Engineer: The target is a ribosomal-protein-alanine N-acetyltransferase from Bacillaceae, and the binder is a nanobody.

Target sequence: MNENTKTIHFQTENFIFRELNVDDKHDIYRLFSDPQVTKFDYSEPIKTMQEAETFIDIAQQSYQNPHYIIWGAEHIETGKLIGTCGFKNWNRTSQHAEIGGNLSRELWGNGYATEAMNAIIKHAFTTMNLNKICATTNEQNTTALAILNKYGFKHEGTLREHQKLNAKFHDVLIYSLLKRDSPASLD

Starting nanobody: QVQLQESGGGLVQAGGSLRLSCTVSGRSLRFRLIGWFRQAAGKGREFVAAMLGLLDITYHTDSVKGRFTISKDSAKNTMYLQMNSLKPEDTAVYYCAHSDNTRNVRIPEEYVNWGQGTQVTVSS

This is the structural model for those sequences.
């Protein structure tokens, strides 16, 4: 078996952030078929294995794409794919991008989210050379809001009634983190 | 097999608005790259805007940025192009198209399925 089939972009003590491949399709299906994981992202859950394969194809195209990137987050000890994360709307000239991603529900609340988020933020401000990380969420996603506040993201604005979800309009909140304001990026 | 049908074109005065629709059949657009192109008389097809449905990533050519907005309705499998502040220079046949290639979003030759087109005419 060829050990070079995994392409690691960065890692922590417990996690590898790596490129997705076709062997991940069952884990991707499991991760994104859960309605609670997709509740506030306005994506319907993945309904078929073909949709999981399409997700992986789009992710595989991201590694040579100037505008977005999608990593799989793998727990080292178990080898289990526990989520995805990445950036979209990557503006290389103005050095900002929008963070996104999902962790497996089995690992929510275990302290692993903190380790993963710190690594992603560090990678963004070092290897990706970002000045600013952007994030958006609707006003009812209290879990996302708590995470953004915990990592020092600042509220920049509100897009009033910008999102329609379950026949109701919701505000979309805009947050950002500057490199100079992040504890993980202090020189 | 992906099939696309545009609608919503017409005649409008400068400064006006139109909303174009691209209805996709055969496959779900929620994960697909759908682009809008336009072709003015005697010219080649020009990139206007595109959306990668999986991540809701949008792309616009500079001349329409801030005036045109691309969006989707996954339940209707339909992509929209809202065109505001229209100018005579926006006069063209507008086409929607599908691609599996997310690296060369602005290149018409990378798109494999095309709609029939809808005429937009902006009078001064």
């Amino acid at each position: 078996m060829n050990e070079n089939t995994k392409t690691i972009h960065f890692q922590t003590e417990n996690f590898i952030f790596r490129e997705l491949n076709v062997d991940d399709k069952h884990d991707i299906y499991r991760l994104f078929s859960d309605p609670q994981v997709t509740k506030f992202d306005y994506s319907e859950p993945i309904k078929t294995m073909q949709e999981a394969e399409t997700f992986i194809d789009i992710a595989q195209q991201s590694y040579q794409n100037p505008h977005y990137i999608i990593w799989g987050a793998e727990h080292i000890e178990t080898g289990k794919l526990i989520g995805t994360c990445g950036f979209k709307n990557w503006n290389r000239t103005s050095q900002h991008a929008e963070i996104g991603g999902n962790l497996s529900r089995e690992l929510w609340g275990n302290g692993y989210a903190t380790e993963a988020m710190n690594a992603i933020i560090k990678h963004a401000f070092t290897t990706m050379n970002l000045n600013k990380i952007c994030a958006t969420t609707n006003e009812q996603n209290t879990t996302a809001l708590a995470i953004l506040n915990k990592y020092g993201f600042k509220h920049e604005g509100t897009l009033r009634e910008h999102q329609k979800l379950n026949a109701k309009f919701h505000d979309v909140l805009i947050y950002s983190l500057l490199k100079r304001d992040s504890p993980a990026s202090l020189d | 097999q992906v099939q696309l049908q545009e609608s919503g074109g017409g005649l409008v005065q400068a400064g006006g608005s139109l909303r174009l629709s691209c209805t996709v059949s055969g496959r779900s657009l929620r994960f697909r790259l759908i682009g809008w192109f336009r072709q003015a008389a005697g010219k080649g097809r020009e990139f206007v805007a595109a959306m990668l449905g999986l991540l809701d990533i949008t792309y616009h050519t500079d001349s329409v940025k801030g005036r045109f907005t691309i969006s989707k309705d996954s339940a209707k499998n339909t992509m929209y192009l809202q065109m505001n502040s229209l100018k005579p220079e926006d006069t063209a046949v507008y086409y929607c198209a599908h691609s599996d290639n997310t690296r060369n979003v602005r290149i018409p030759e990378e798109y494999v399925n095309w709609g029939q087109g809808t005429q937009v005419t902006v009078s001064s």

What is the site like?

Analyst: It centres on a target helix carrying T54, F55, I58 and Q61, flanked by a loop around E44 and strands bearing Y68, I70 and K88. Numbering runs sequentially along each chain, not by an antibody scheme. All structures and outcomes here are computed, and none has been measured.

Engineer: What is your best estimate: does R30P strengthen, weaken or preserve binding?

Analyst: Weakens it greatly, by this estimate. In CDR1, R30 forms a salt bridge with target E44 and hydrogen bonds to the backbone of E44 and P45. Proline can do neither, which may explain why no reliable pose emerges.

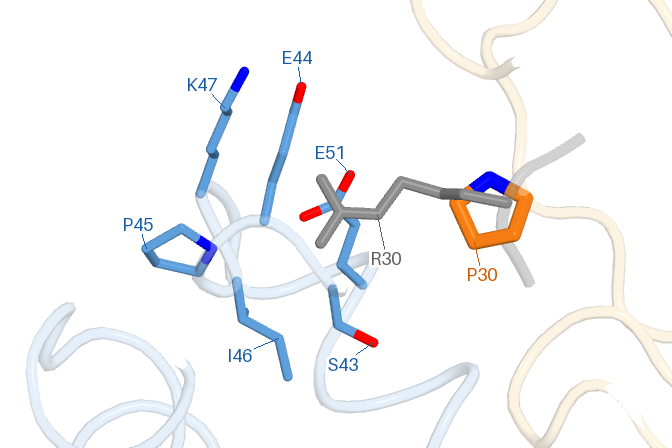
R30P laid onto the parent's pose, with the old side chain gray, the new one orange and target residues, including E44 and P45, blue. Only one of the repeated predictions is pictured each time, with dashes for its possible hydrogen bonds; the text follows the consensus of the predictions, so the two can differ.

Engineer: How would you describe the impact of D100N?

Analyst: Strongly negative, most likely. This CDR3 residue makes a backbone hydrogen bond to target Q61. Asparagine could make it too, so that contact doesn't explain why the variant has no convincing placement.

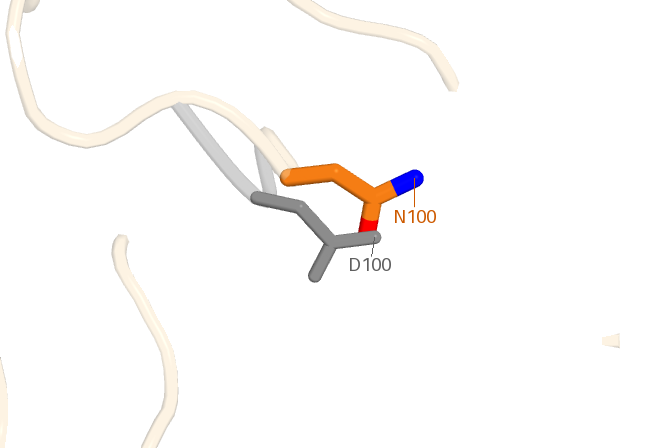
D100N laid onto the parent's pose, with no target residue near enough to draw.

Engineer: True or false: with L52I, the nanobody no longer binds as well as the parent sequence.

Analyst: True, it is predicted to bind less well. Either side chain at this CDR2 position rests against target I58 and Y68, but binder L55 now loses its contact with Y68. Branching closer to the backbone may disturb the neighbouring packing.

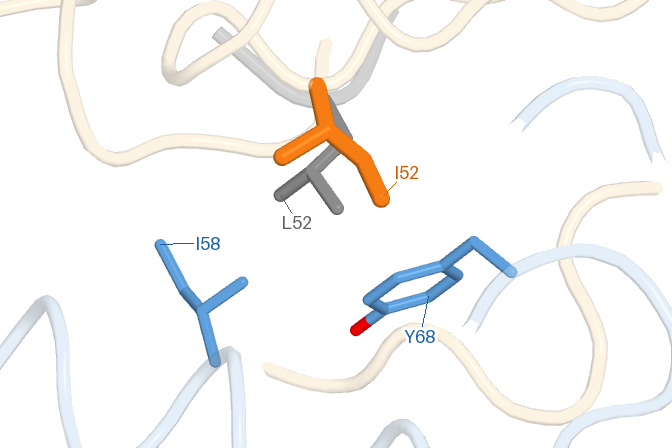
L52I with target I58 and Y68.

Engineer: Does the R32Q variant bind less well than the parent sequence?

Analyst: No, it is predicted to bind better, and it becomes the parent sequence. In CDR1, R32 only grazes target T54, and glutamine makes no lasting contact. No new interaction explains the gain, though shedding a long, unpaired charged side chain may help.

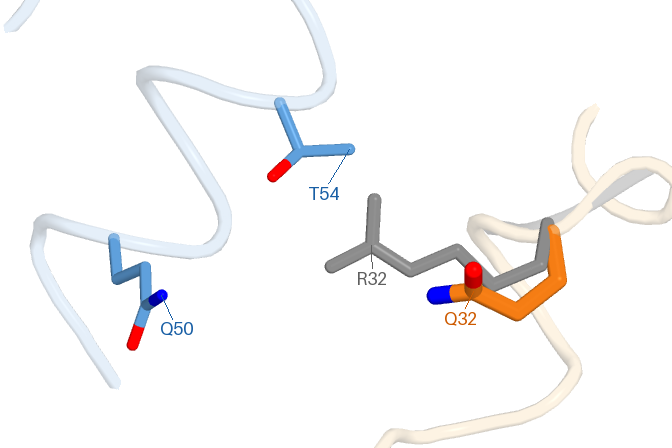
R32Q with target Q50 and T54.

Engineer: Would you estimate that T102L strengthens, weakens or preserves binding?

Analyst: Weakens, by this estimate. In CDR3, the T102 side chain hydrogen bonds to target Q61, N65 and Y68. Leucine keeps the backbone bonds and lies against target I58 and Q61, but both it and binder L52 lose touch with target Y68. Extra hydrophobic contact apparently cannot replace the hydroxyl.

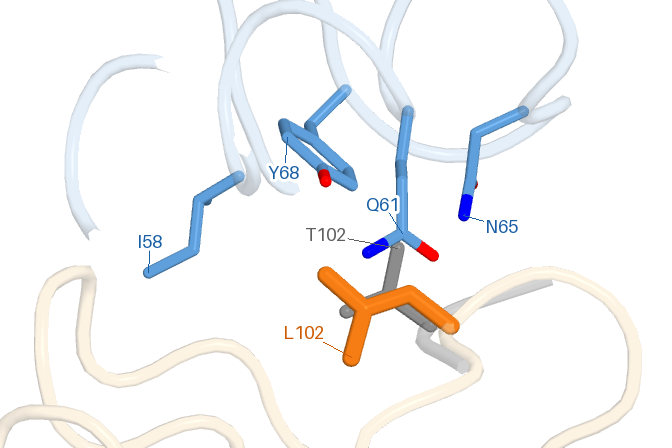
T102L with target I58, Q61, N65 and Y68.

Engineer: What impact does F31R have?

Analyst: Strongly negative, by the prediction, with no dependable pose. F31 in CDR1 nestles among target I46, E51 and T54. Even with a glutamate nearby, this spot seems to suit a nonpolar ring better than a charge.

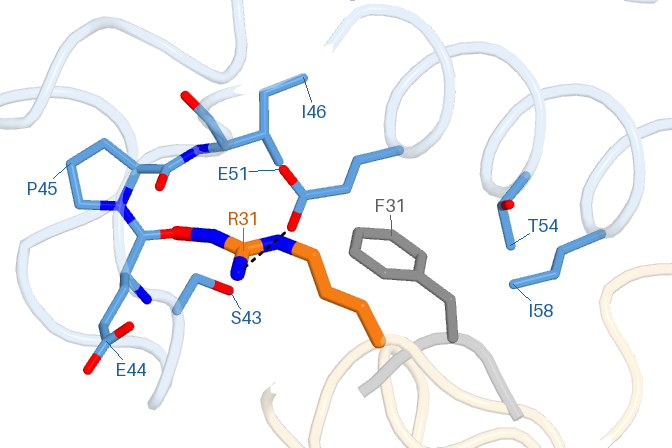
F31R with target residues including I46, E51 and T54.

Engineer: True or false: R30F leaves the nanobody binding less well.

Analyst: True, far less well in the model, which finds no trustworthy placement. In the parent sequence, R30 hydrogen bonds to the backbone of target E44. Phenylalanine has no side-chain donor and is probably a poor partner for that loop.

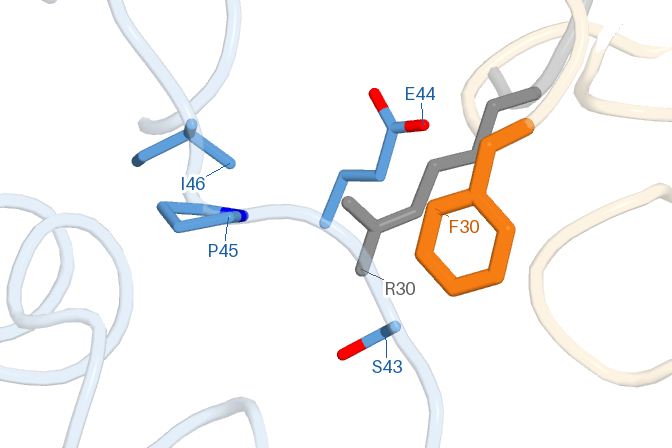
R30F with target S43, E44, P45 and I46.

Engineer: Does the L52Y variant bind less well than the parent sequence?

Analyst: Yes, less well, as predicted. Tyrosine keeps target I58 but trades Y68 for T54, and the pose shifts. Binder R30 leaves target E44 for S43 and a salt bridge with D41, while binder F31 and L54 lose target T54 and I58, respectively. The ring may be too bulky for the original fit.

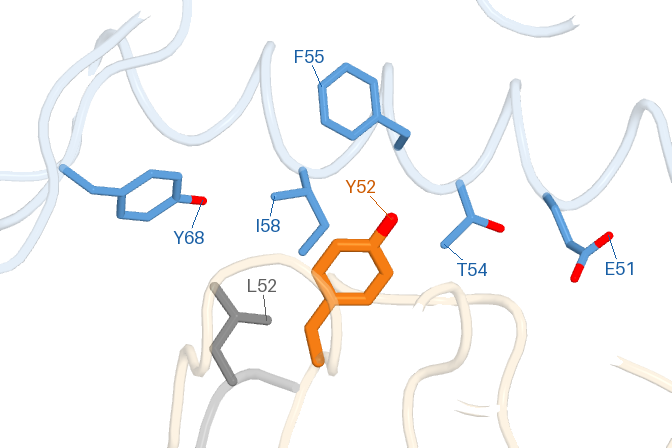
L52Y with target residues including T54, I58 and Y68.

Engineer: What is your estimate for Y59R: stronger, weaker or unchanged?

Analyst: Much weaker, by this estimate, and the pose becomes uncertain. Y59 in CDR2 leans on target H67. A flexible, charged arginine may be a poor substitute for a ring there.

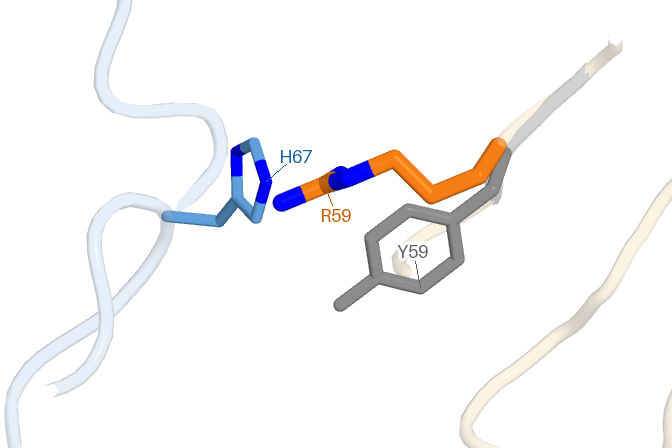
Y59R laid onto the parent's pose, with target H67.

Engineer: How would you describe the impact of D100W?

Analyst: Strongly negative, most likely, as no credible complex is predicted. Aspartate's only contact is the backbone bond to target Q61, so the cause is unclear. The side chain might influence the shape of CDR3.

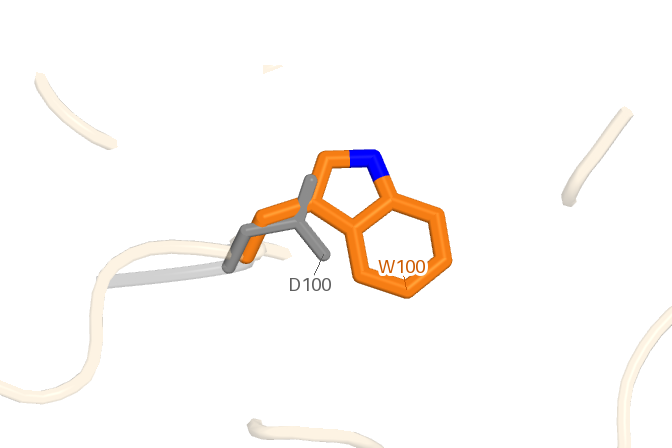
D100W, with no target residue near enough to draw.

Engineer: True or false: with T102S, binding falls below that of the parent sequence.

Analyst: True, predicted binding falls far below it. Serine still hydrogen bonds to target Q61 and Y68, but loses the packing against both and the bonds to N65. Taken with the leucine result, this suggests that threonine's methyl and hydroxyl both matter.

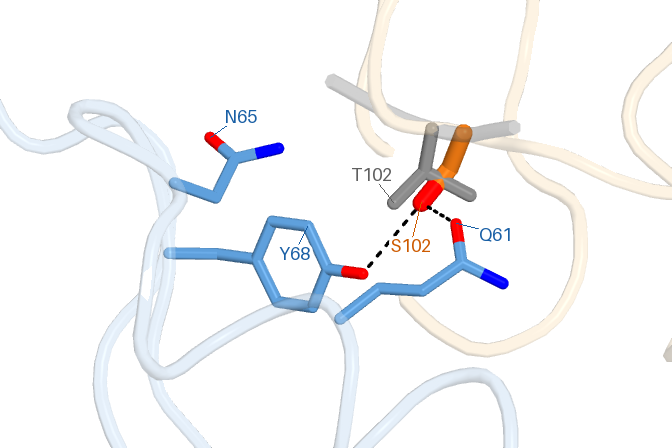
T102S with target Q61, N65 and Y68.

Engineer: Does the D100K variant bind less well than the parent sequence?

Analyst: No, it is expected to bind better, and this replacement joins R32Q in the parent sequence. Lysine keeps the backbone bond to target Q61, while binder R27 gains a hydrogen bond to target Q50. The benefit may be indirect. Removing the negative charge can't be the whole reason, since asparagine and tryptophan remove it too.

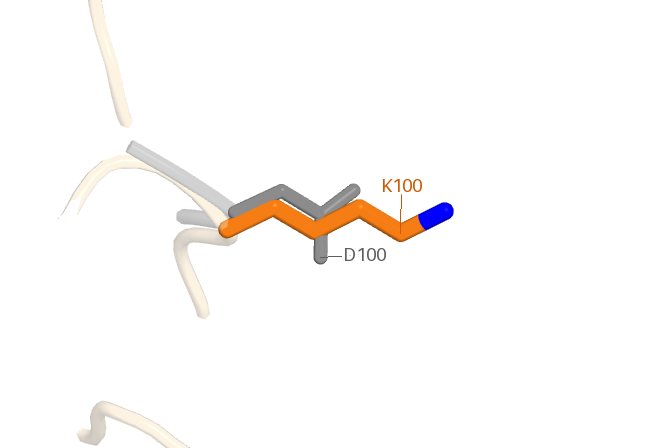
D100K, with no target residue near enough to draw.

Engineer: Does R30Y strengthen, weaken or preserve binding, in your estimate?

Analyst: Weakens it sharply, by this estimate, leaving no reliable pose. R30 here hydrogen bonds to target S43 and the E44 backbone. Tyrosine's hydroxyl apparently cannot stand in for arginine's flexible reach, charge and multiple donors.

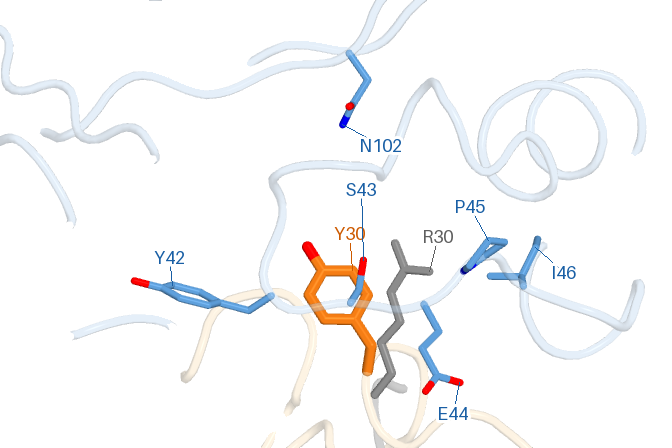
R30Y with target residues including S43 and E44.

Engineer: And the impact of L54N?

Analyst: Strongly negative, most likely, with no convincing predicted fit. L54 in CDR2 sits against target F55 and I58. Asparagine is similar in size but polar, and burying its amide on that hydrophobic patch is probably costly.

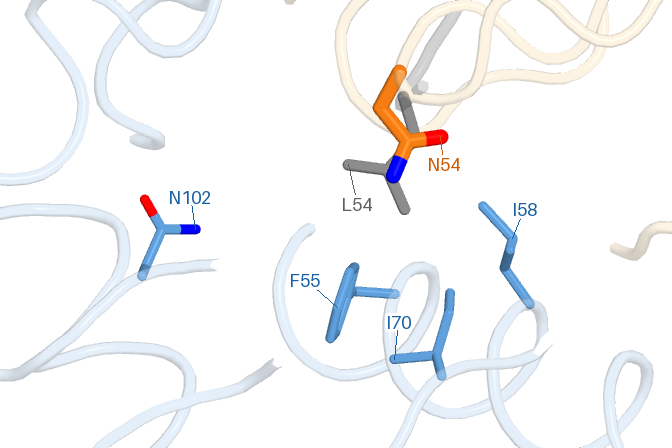
L54N with target F55, I58, I70 and N102.

Engineer: True or false: with F31Y, the nanobody no longer binds as well.

Analyst: True, it is predicted to bind far less well and cannot be placed with confidence. The replacement adds only a hydroxyl to the ring that meets target I46, E51 and T54. With arginine also disfavored, the pocket seems intolerant of extra length or polarity.

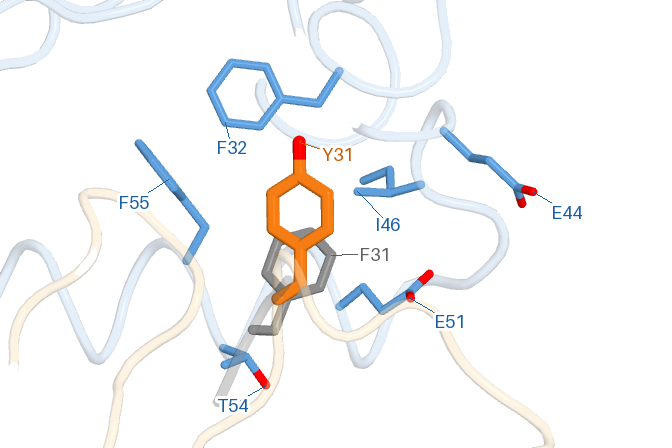
F31Y with target residues including I46, E51 and T54.

Engineer: Does the R27Y variant bind less well than the parent sequence?

Analyst: Yes, less well in the model. R27 in CDR1 lies against target Q50 and hydrogen bonds to it, whereas tyrosine only brushes it. Losing that interaction is the likely cost.

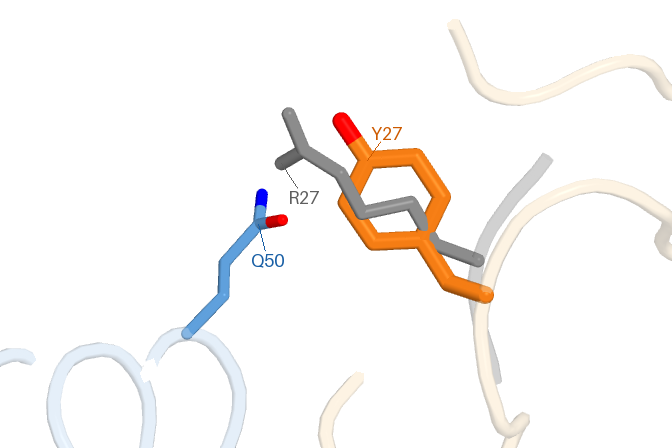
R27Y with target Q50.

Engineer: Which design is best overall?

Analyst: R32Q/D100K. It is predicted to bind far better than the starting nanobody, with moderate confidence in the modelled interface.

Its sequence: QVQLQESGGGLVQAGGSLRLSCTVSGRSLRFQLIGWFRQAAGKGREFVAAMLGLLDITYHTDSVKGRFTISKDSAKNTMYLQMNSLKPEDTAVYYCAHSKNTRNVRIPEEYVNWGQGTQVTVSS

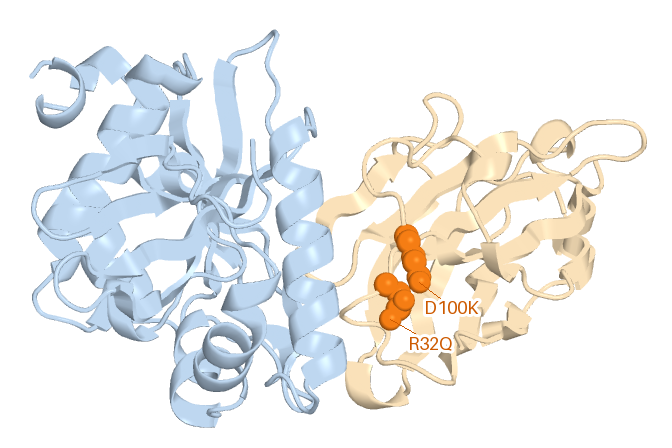
The whole final complex, with the target pale blue, the binder pale orange and the R32Q/D100K side chains as orange spheres.

Engineer: What does this target want from a binder?

Analyst: The predictions favor a closely fitted hydrophobic centre: binder F31 against target I46, E51 and T54, and binder L52 and L54 over target F55, I58 and Y68. Binder L55 and I57 extend this onto the strands, though no variant tests them.

Around that centre, they favor arginine at binder positions 27 and 30, reaching target Q50 and the S43–E44 loop, and threonine at binder 102, which both packs and hydrogen bonds with target Q61 and Y68. In the binder, they also prefer glutamine to arginine at 32, tyrosine to arginine at 59, and lysine at 100, for less certain reasons.

They disfavor rings in place of binder R27 or R30, added polarity at 31 or 54, and asparagine or tryptophan at 100. Even conservative replacements such as L52I, F31Y and T102S lower predicted binding, so exact shape appears to matter alongside chemistry.